# Substitutions in an antibody Fv against an acyl carrier protein

The surface under review was a largely helical face of an acyl carrier protein from Streptosporangiaceae, where a hydrophobic strip lay among acidic side chains. The binder covering it was an antibody Fv. Every structure and binding outcome here was computed from models of the complex, and none was measured.

Target sequence: MPETDQKSFEILARTVHEVAGVPTAAIRRESLLVEDLGLDSLALVEVMYVLEERLNIAVPEESLADVKTVMDLLDLF

Starting Fv: VH: EVQLVESGGGLVQPGRSLRLSCAASGFTFSKNLMHWVRQAPGKGLEWVSGIHDKRIVIGYADSVKGRFTISRDNAKNSLYLQMNSLRAEDTALYYCAKEEFIPSSYGFIMDVWGQGTMVTVSS VL: DIQMTQSPSSVSASVGDRVTITCRATQGINNRLAWYQQKPGKAPKLLIYAASSLQSGVPSRFSGSGSGTDFTLTISSLQPEDFATYYCQQRYSSSYTFGGGTKVEIK

Co-folded model of the target and the binder:
Amino acid sequence: MPETDQKSFEILARTVHEVAGVPTAAIRRESLLVEDLGLDSLALVEVMYVLEERLNIAVPEESLADVKTVMDLLDLF
Amino acid sequence: EVQLVESGGGLVQPGRSLRLSCAASGFTFSKNLMHWVRQAPGKGLEWVSGIHDKRIVIGYADSVKGRFTISRDNAKNSLYLQMNSLRAEDTALYYCAKEEFIPSSYGFIMDVWGQGTMVTVSS
Amino acid sequence: DIQMTQSPSSVSASVGDRVTITCRATQGINNRLAWYQQKPGKAPKLLIYAASSLQSGVPSRFSGSGSGTDFTLTISSLQPEDFATYYCQQRYSSSYTFGGGTKVEIK
Repeated sequence: MPETDQKSFEILARTVHEVAGVPTAAIRRESLLVEDLGLDSLALVEVMYVLEERLNIAVPEESLADVKTVMDLLDLF
Repeated sequence: EVQLVESGGGLVQPGRSLRLSCAASGFTFSKNLMHWVRQAPGKGLEWVSGIHDKRIVIGYADSVKGRFTISRDNAKNSLYLQMNSLRAEDTALYYCAKEEFIPSSYGFIMDVWGQGTMVTVSS
Repeated sequence: DIQMTQSPSSVSASVGDRVTITCRATQGINNRLAWYQQKPGKAPKLLIYAASSLQSGVPSRFSGSGSGTDFTLTISSLQPEDFATYYCQQRYSSSYTFGGGTKVEIK
């Protein structure tokens, strides 16, 4: 669903901006969450909690181990 | 009701190890961030470490990094702190604390604390 | 790590007094600051979160203000049960840091 996927991306980008101050224009699907966006582990945890609430989806515990990019994070939802 | 009960404290010599446990009840443990906070006798509070409900370590205080390891077992509703290479300055009451996400405000609060377990490191 | 400087370290005050405690961060932490009360032999109790939001069950004589680097906890009319040590705590970075504490004593 391209429109649904784009909407999820926009919600994610807004959430990252609100939590960590990253300009939404700097956030790309291929962006590395830590290296490119500067999210430390606390910021990532906060982004996850807010996204689960905004998207009304619970992410399984084991899914986070291999999350490195914005796309990886989007794929959880 | 919501309870956190720490255990595993005691008197140990410098260089030795201890493992602290925190038993949780009355809430969905697997949905909460968990923390260890310590307080040396007559001193202030010092955050030690925290761990995400997905078992991602949030971090460690510089004073314990490389010596302490936080972990959790969500099936047993338990939080742990493995303390290696203990030093006299690690002497403190160790609290377990729960951090809750508040959906209405998107806020995070460290709202429930245990009673603490005392660790004394002395020759 | 973000350091939190809390002042004063202690205050002697009478019942009914207005008590003000300050906390300063070494860098901006937005509103990500909490205040705790701790009585002897007890675990800390959350009073204020997000700099100014009153936790449920906390008396309205407690209030918090500030953002960025400078924060204040105010007790508008000190009561006998308010004898305690008060701590600020930042929750902005991956190393949660507490202030050094302020002991409130009656006299």

Numbering runs sequentially along each chain and follows no antibody scheme. Binder residues are marked heavy or light, and unmarked residues belong to the target.

At the start, the heavy chain covered V45, Y49 and V50, while the light chain reached D40, L42 and E46.

## Trial 1: heavy H52F and heavy R55H

The variant carrying heavy H52F and heavy R55H was predicted to bind far more tightly than the starting design. In CDR-H2, heavy H52 had packed only on V45, whereas phenylalanine reached V45, M48, Y49 and L64. Heavy position 55 gave up a salt bridge with E61 to lie against E62 and A65, and heavy K54 gained a salt bridge with E62.

A larger nonpolar ring plausibly suited this hydrophobic patch, although the trial did not separate the two substitutions. Both were carried forward.

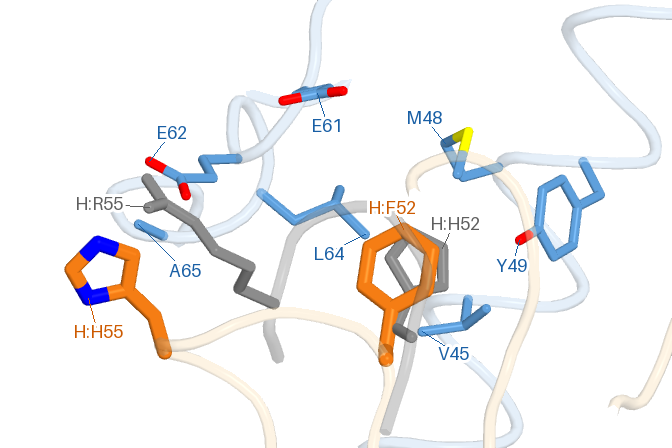
Heavy H52F and heavy R55H near V45, M48, Y49, E61, E62, L64 and A65, with old side chains gray, new ones orange and target residues blue. Only one of the repeated predictions is pictured each time, with dashes for its possible hydrogen bonds; the text follows the consensus of the predictions, so the two can differ.

## Trial 2: heavy I56V

With heavy I56V, predicted affinity stayed about where it was. The CDR-H2 isoleucine had packed on L64, and the shorter valine only grazed S41, V45 and L64. That packing apparently contributed little, and isoleucine was retained.

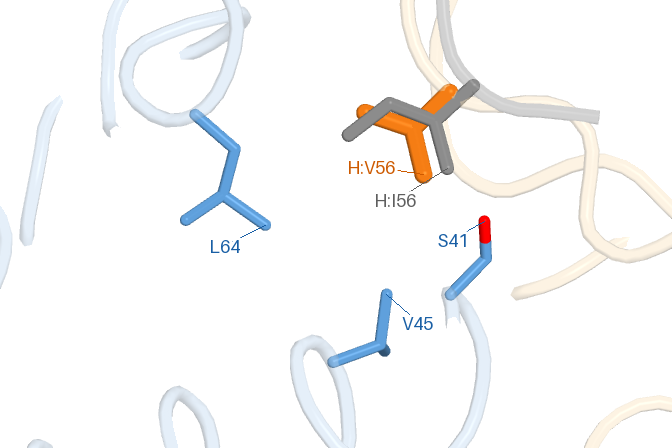
Heavy I56V beside S41, V45 and L64.

## Trial 3: heavy I56T and light S93R

With heavy I56T and light S93R, the modelled hold on the target loosened greatly. The Fv took a different pose, in which the threonine left L64 to hydrogen-bond with E46 and pack on V50. Light S93 in CDR-L3 had skimmed D40 and L42, but the arginine paired with E52 and rested on A58.

These new polar contacts seemingly did not make up for the original arrangement. Neither substitution could be blamed alone, and neither was kept.

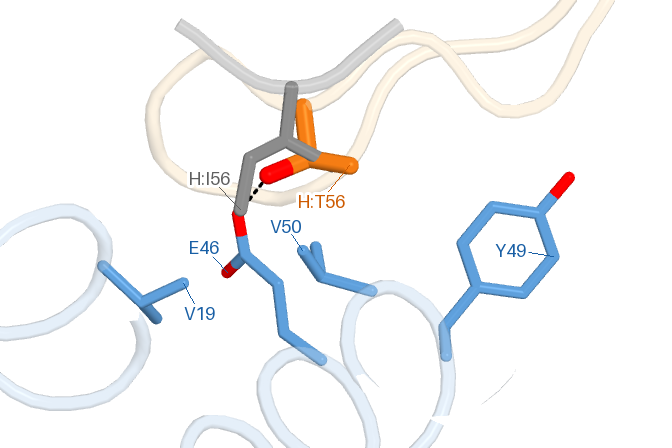
Heavy I56T near V19, E46, Y49 and V50, with the old binder laid onto the new pose.

## Trial 4: heavy F101Y and heavy F108V

Once heavy F101Y and heavy F108V were introduced, the Fv became a much weaker binder in the prediction. Both lay in CDR-H3. The tyrosine preserved packing on Y49 and V50 and added E46, but the valine scarcely reached E46 and lost the contact that heavy F108 had made with Y49. Light S94 also lost its hydrogen bonds to D40.

Removing a ring from the middle of the interface was a plausible cause, though it was not tested alone. The pair was dropped.

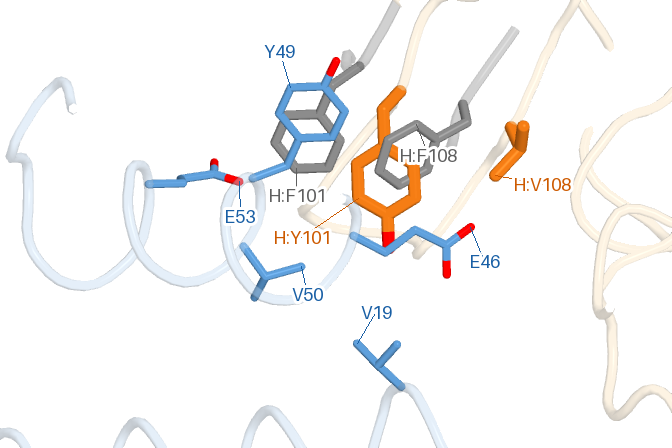
Heavy F101Y and heavy F108V with V19, E46, Y49, V50 and E53.

## Trial 5: heavy F52I

Heavy F52I sharply weakened predicted affinity. Isoleucine kept only V45 from the patch that phenylalanine had covered, and heavy K54 and heavy H55 lost contact with E62. Hydrophobicity alone was evidently insufficient. Since histidine had also reached only V45, the breadth of the phenyl ring probably mattered, and heavy F52 stayed.

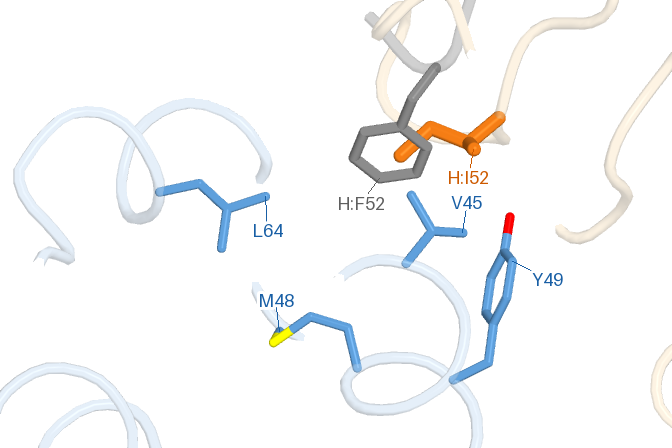
Heavy F52I against V45, M48, Y49 and L64.

## Trial 6: heavy I58Y

The heavy I58Y variant was predicted to bind far less tightly than the best design so far. Tyrosine kept the CDR-H2 isoleucine's packing on S41 and L42 and added V45, while heavy D53 lost its contact with E62. The bulkier ring may have disturbed the loop, but these contacts did not clearly explain so large a loss. Isoleucine was retained.

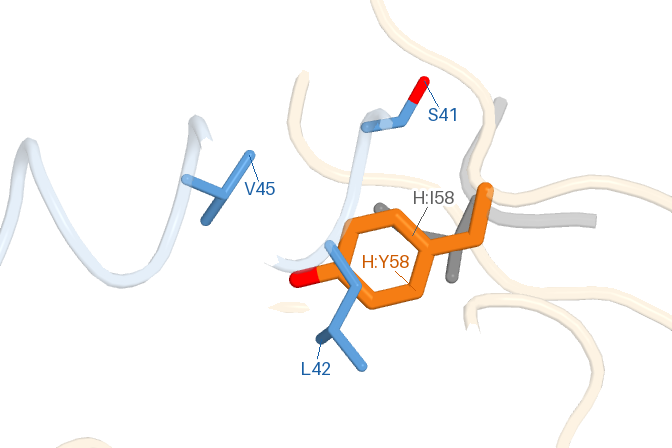
Heavy I58Y beside S41, L42 and V45.

## Trial 7: light S94I

With light S94I, predicted affinity fell steeply. This CDR-L3 serine had hydrogen-bonded to D40 through both backbone and side chain. Isoleucine has no hydroxyl and branches close to the backbone, which may have fitted poorly there. The variant could not be placed reliably on the target, so the cause remained uncertain, and serine stayed.

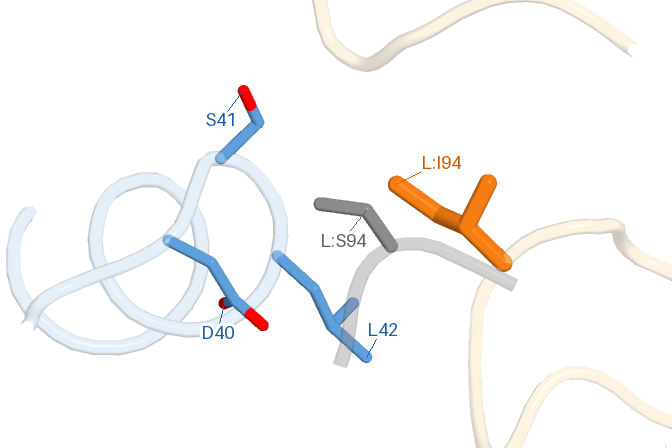
Light S94I near D40, S41 and L42.

## Trial 8: heavy S30A and light S94Y

With heavy S30A and light S94Y, the modelled hold was essentially unchanged. In CDR-H1, alanine still packed on E61 but lost the serine's hydrogen bond, and the light-chain tyrosine only brushed D40. Meanwhile, heavy K31 gained a salt bridge with E52 and a hydrogen bond to the V59 backbone.

Those gains may have offset the losses. The bonds to D40 were thus not indispensable, and their loss alone might not explain the isoleucine result. Neither substitution was adopted.

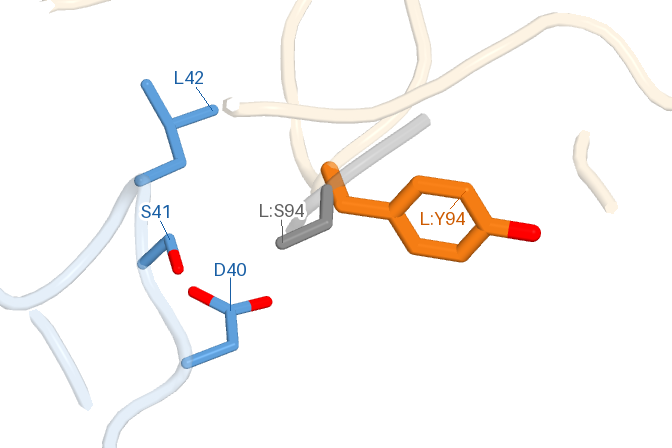
Light S94Y near D40, S41 and L42.

## Trial 9: heavy V57N and heavy Y106E

Once heavy V57N and heavy Y106E were introduced, the Fv became a weaker predicted binder. In CDR-H2, valine had hardly touched S41, whereas asparagine hydrogen-bonded to its backbone and packed on V45. In CDR-H3, glutamate kept the tyrosine's contacts with V50 and R54, lost E53 and formed a salt bridge with R54.

The pose shifted, however, and heavy F52 left M48, Y49 and L64. That lost packing may have outweighed the new polar bonds. The pair was dropped.

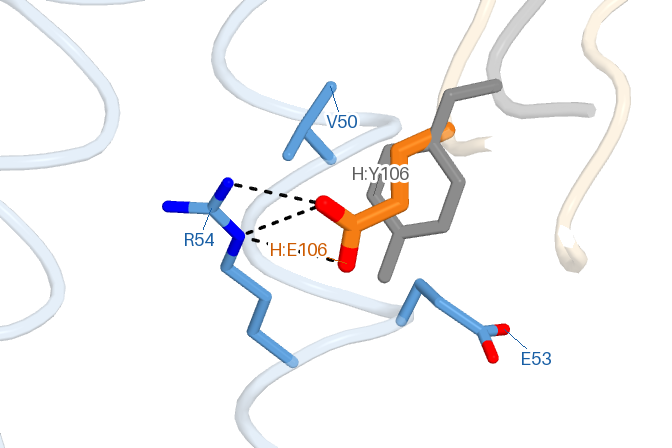
Heavy Y106E with V50, E53 and R54.

## Trial 10: heavy Y106I

Heavy Y106I improved predicted affinity. Tyrosine had packed on V50, E53 and R54, yet isoleucine made only glancing contact with V50 and E53. Elsewhere, heavy I58 gained packing on V45. A smaller side chain may have let the Fv settle more comfortably, but the local contacts did not explain the gain. The substitution was carried forward.

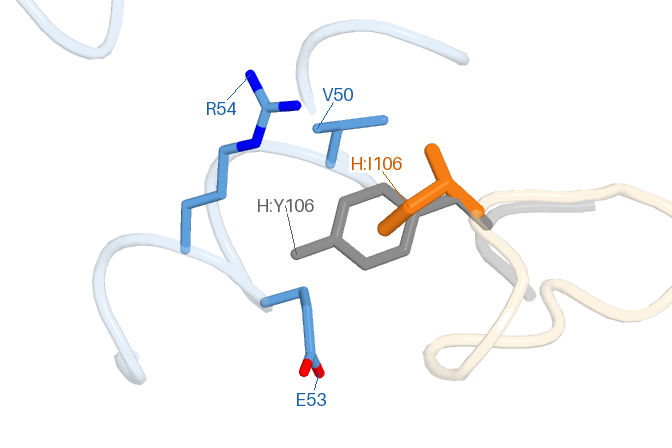
Heavy Y106I with V50, E53 and R54.

## Trial 11: heavy H55R and light Y92H

The variant with heavy H55R and light Y92H was predicted to bind more tightly than the best design so far. Arginine kept the histidine's packing on E62 and A65, adding a hydrogen bond to the E62 backbone and a salt bridge with D66. Light position 92, in CDR-L3, only grazed L42 before and after. Heavy I56 gained A65 and light S94 bonded to the S41 backbone, while heavy K54 lost its salt bridge with E62.

Arginine suited this acidic edge chemically, but the trial could not assign it the credit. Both substitutions were carried forward.

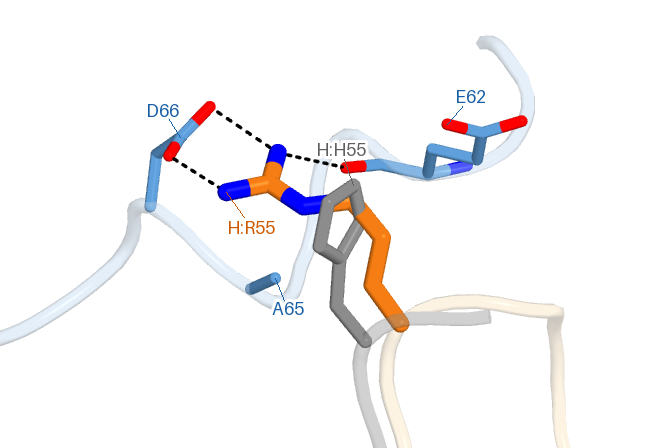
Heavy H55R beside E62, A65 and D66.

## Trial 12: heavy F101I and light H92Y

With heavy F101I and light H92Y, predicted affinity dropped sharply. Phenylalanine had covered Y49, V50 and E53, whereas isoleucine packed on E46 and Y49. Heavy F108 lost both of those residues, and the light-chain tyrosine gave up even the histidine's faint contact with L42. Disturbed CDR-H3 packing was a likely contributor, though the light-chain reversion may have shared the cost. Neither was kept.

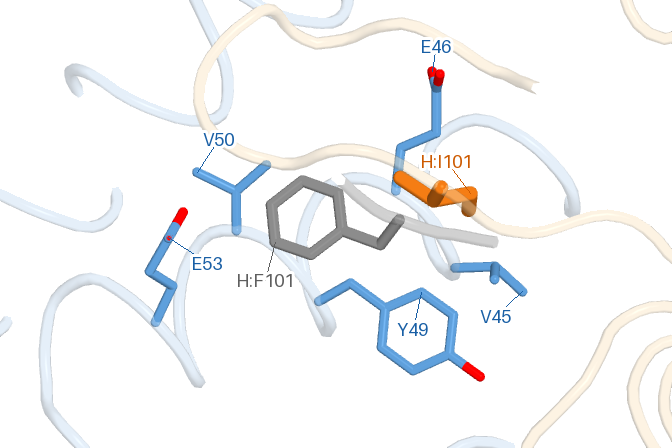
Heavy F101I among V45, E46, Y49, V50 and E53.

## Trial 13: light R32F

With light R32F, the modelled hold loosened greatly. The CDR-L1 arginine had formed a salt bridge with E46 and a hydrogen bond to the V19 backbone, neither of which a phenyl ring can supply. No dependable pose emerged for the variant, so a need for positive charge here remained an inference. Arginine stayed.

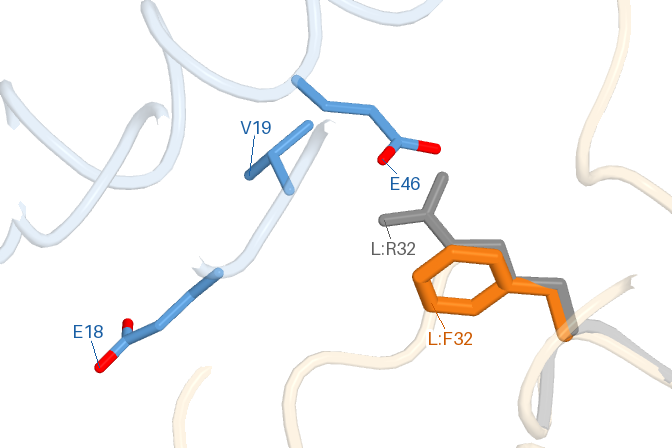
Light R32F near E18, V19 and E46, with the variant laid onto the earlier design's pose.

## Trial 14: heavy R55H

Once heavy R55H was introduced alone, predicted binding was neither appreciably tighter nor weaker. Histidine kept the packing on E62 and A65 but lost the D66 salt bridge and the backbone hydrogen bond. Heavy K54 regained its salt bridge with E62, perhaps compensating.

The two residues thus looked interchangeable. This pointed to heavy H52F for the gain in trial 1 and to light Y92H for that in trial 11, although the light histidine's sparse contacts did not explain its benefit. Arginine was retained.

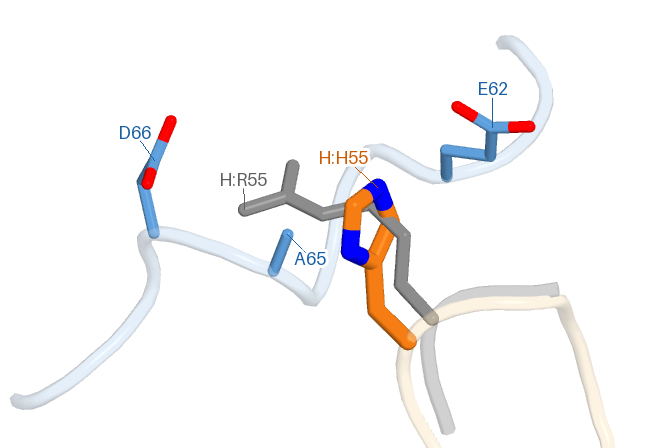
Heavy R55H beside E62, A65 and D66.

## Trial 15: heavy L33K and heavy F101L

Heavy L33K with heavy F101L greatly weakened predicted affinity. The CDR-H1 leucine had packed on V45 and Y49, while lysine kept Y49 and exchanged V45 for a salt bridge with E46. Heavy L101 touched the same residues as phenylalanine had. The pose shifted, heavy K31 lost its backbone hydrogen bond to Y49, and heavy D53 came close to the like-charged E52.

Placing a charge over the hydrophobic strip may have driven the shift, but the substitutions were not separated. Both were dropped.

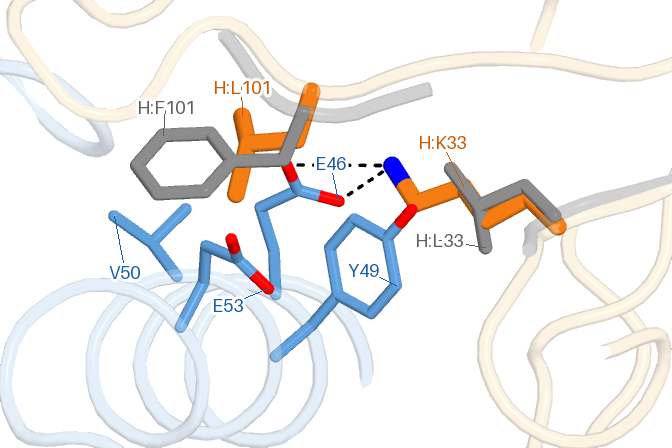
Heavy F101L and heavy L33K near E46, Y49, V50 and E53, with the old binder laid onto the new pose.

## Trial 16: heavy F108W and light S94A

The variant with heavy F108W and light S94A was predicted to bind far less tightly than the best design so far. Tryptophan kept E46 and Y49, added L42 and V45, and hydrogen-bonded to E46. However, heavy L33 lost V45 and Y49, and heavy I58 lost L42. Alanine gave up the light serine's hydrogen bonds to D40 and the backbone of S41 and L42.

The larger ring may have crowded out its neighbours, though the serine's loss could also have contributed. Neither substitution was kept.

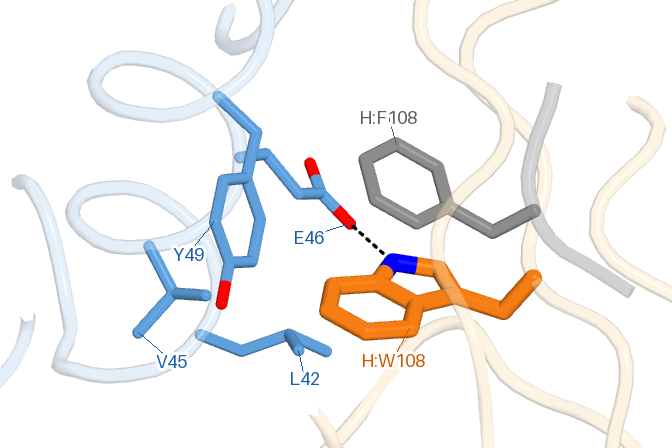
Heavy F108W against L42, V45, E46 and Y49.

## Trial 17: heavy R55N and light R91S

With heavy R55N and light R91S, predicted affinity fell steeply. Asparagine retained none of the heavy arginine's contacts with E62, A65 and D66. In CDR-L3, serine lost the salt bridge with E46 and only skimmed that residue and L42. Heavy L33 also came away from V45 and Y49.

The pair removed two positive charges facing an acidic surface. Since histidine had been tolerated at heavy position 55, the lost packing there or the lost E46 pairing seemed more suspect than the D66 bridge. Both arginines stayed.

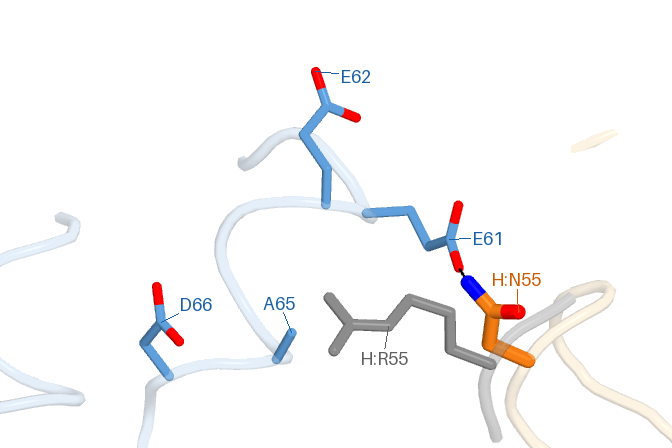
Heavy R55N near E61, E62, A65 and D66.

## The resulting design

The best design overall came from trial 11. It differed from the start by heavy H52F, heavy Y106I and light Y92H, with heavy position 55 back at arginine. It was predicted to bind far more tightly than the start, and its interface was modelled with confidence.

Final Fv: VH: EVQLVESGGGLVQPGRSLRLSCAASGFTFSKNLMHWVRQAPGKGLEWVSGIFDKRIVIGYADSVKGRFTISRDNAKNSLYLQMNSLRAEDTALYYCAKEEFIPSSIGFIMDVWGQGTMVTVSS VL: DIQMTQSPSSVSASVGDRVTITCRATQGINNRLAWYQQKPGKAPKLLIYAASSLQSGVPSRFSGSGSGTDFTLTISSLQPEDFATYYCQQRHSSSYTFGGGTKVEIK

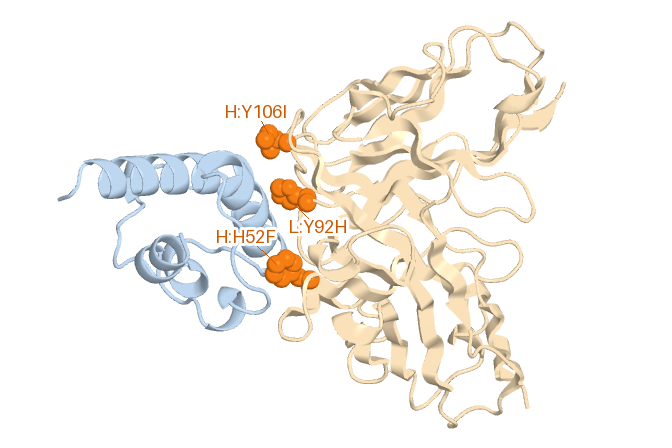
The whole final complex, with the target pale blue, the binder pale orange and side chains that differ from the start shown as orange spheres.

## What this target wants from a binder

The predictions favored nonpolar cover for the strip formed by L42, V45, Y49, V50 and L64. Phenylalanine at heavy 52 had the clearest support, with aliphatic heavy L33 and heavy I58 alongside it. Phenylalanine also appeared preferable at heavy 101 and 108, although those positions were only changed in pairs.

At the acidic rim, the predictions favored light R32 and light R91 facing E46, and either arginine or histidine at heavy 55 against E62 and A65. Light S94 suited D40, though tyrosine was tolerated alongside heavy S30A. Isoleucine at heavy 106 and histidine at light 92 were favored despite little direct contact, and heavy 56 accepted isoleucine or valine.

The changes to avoid, on these predictions, were isoleucine at heavy 52 or light 94, tyrosine at heavy 58, and loss of the arginines around E46. Added salt bridges and hydrogen bonds did not rescue variants whose pose had moved or whose central packing had been displaced.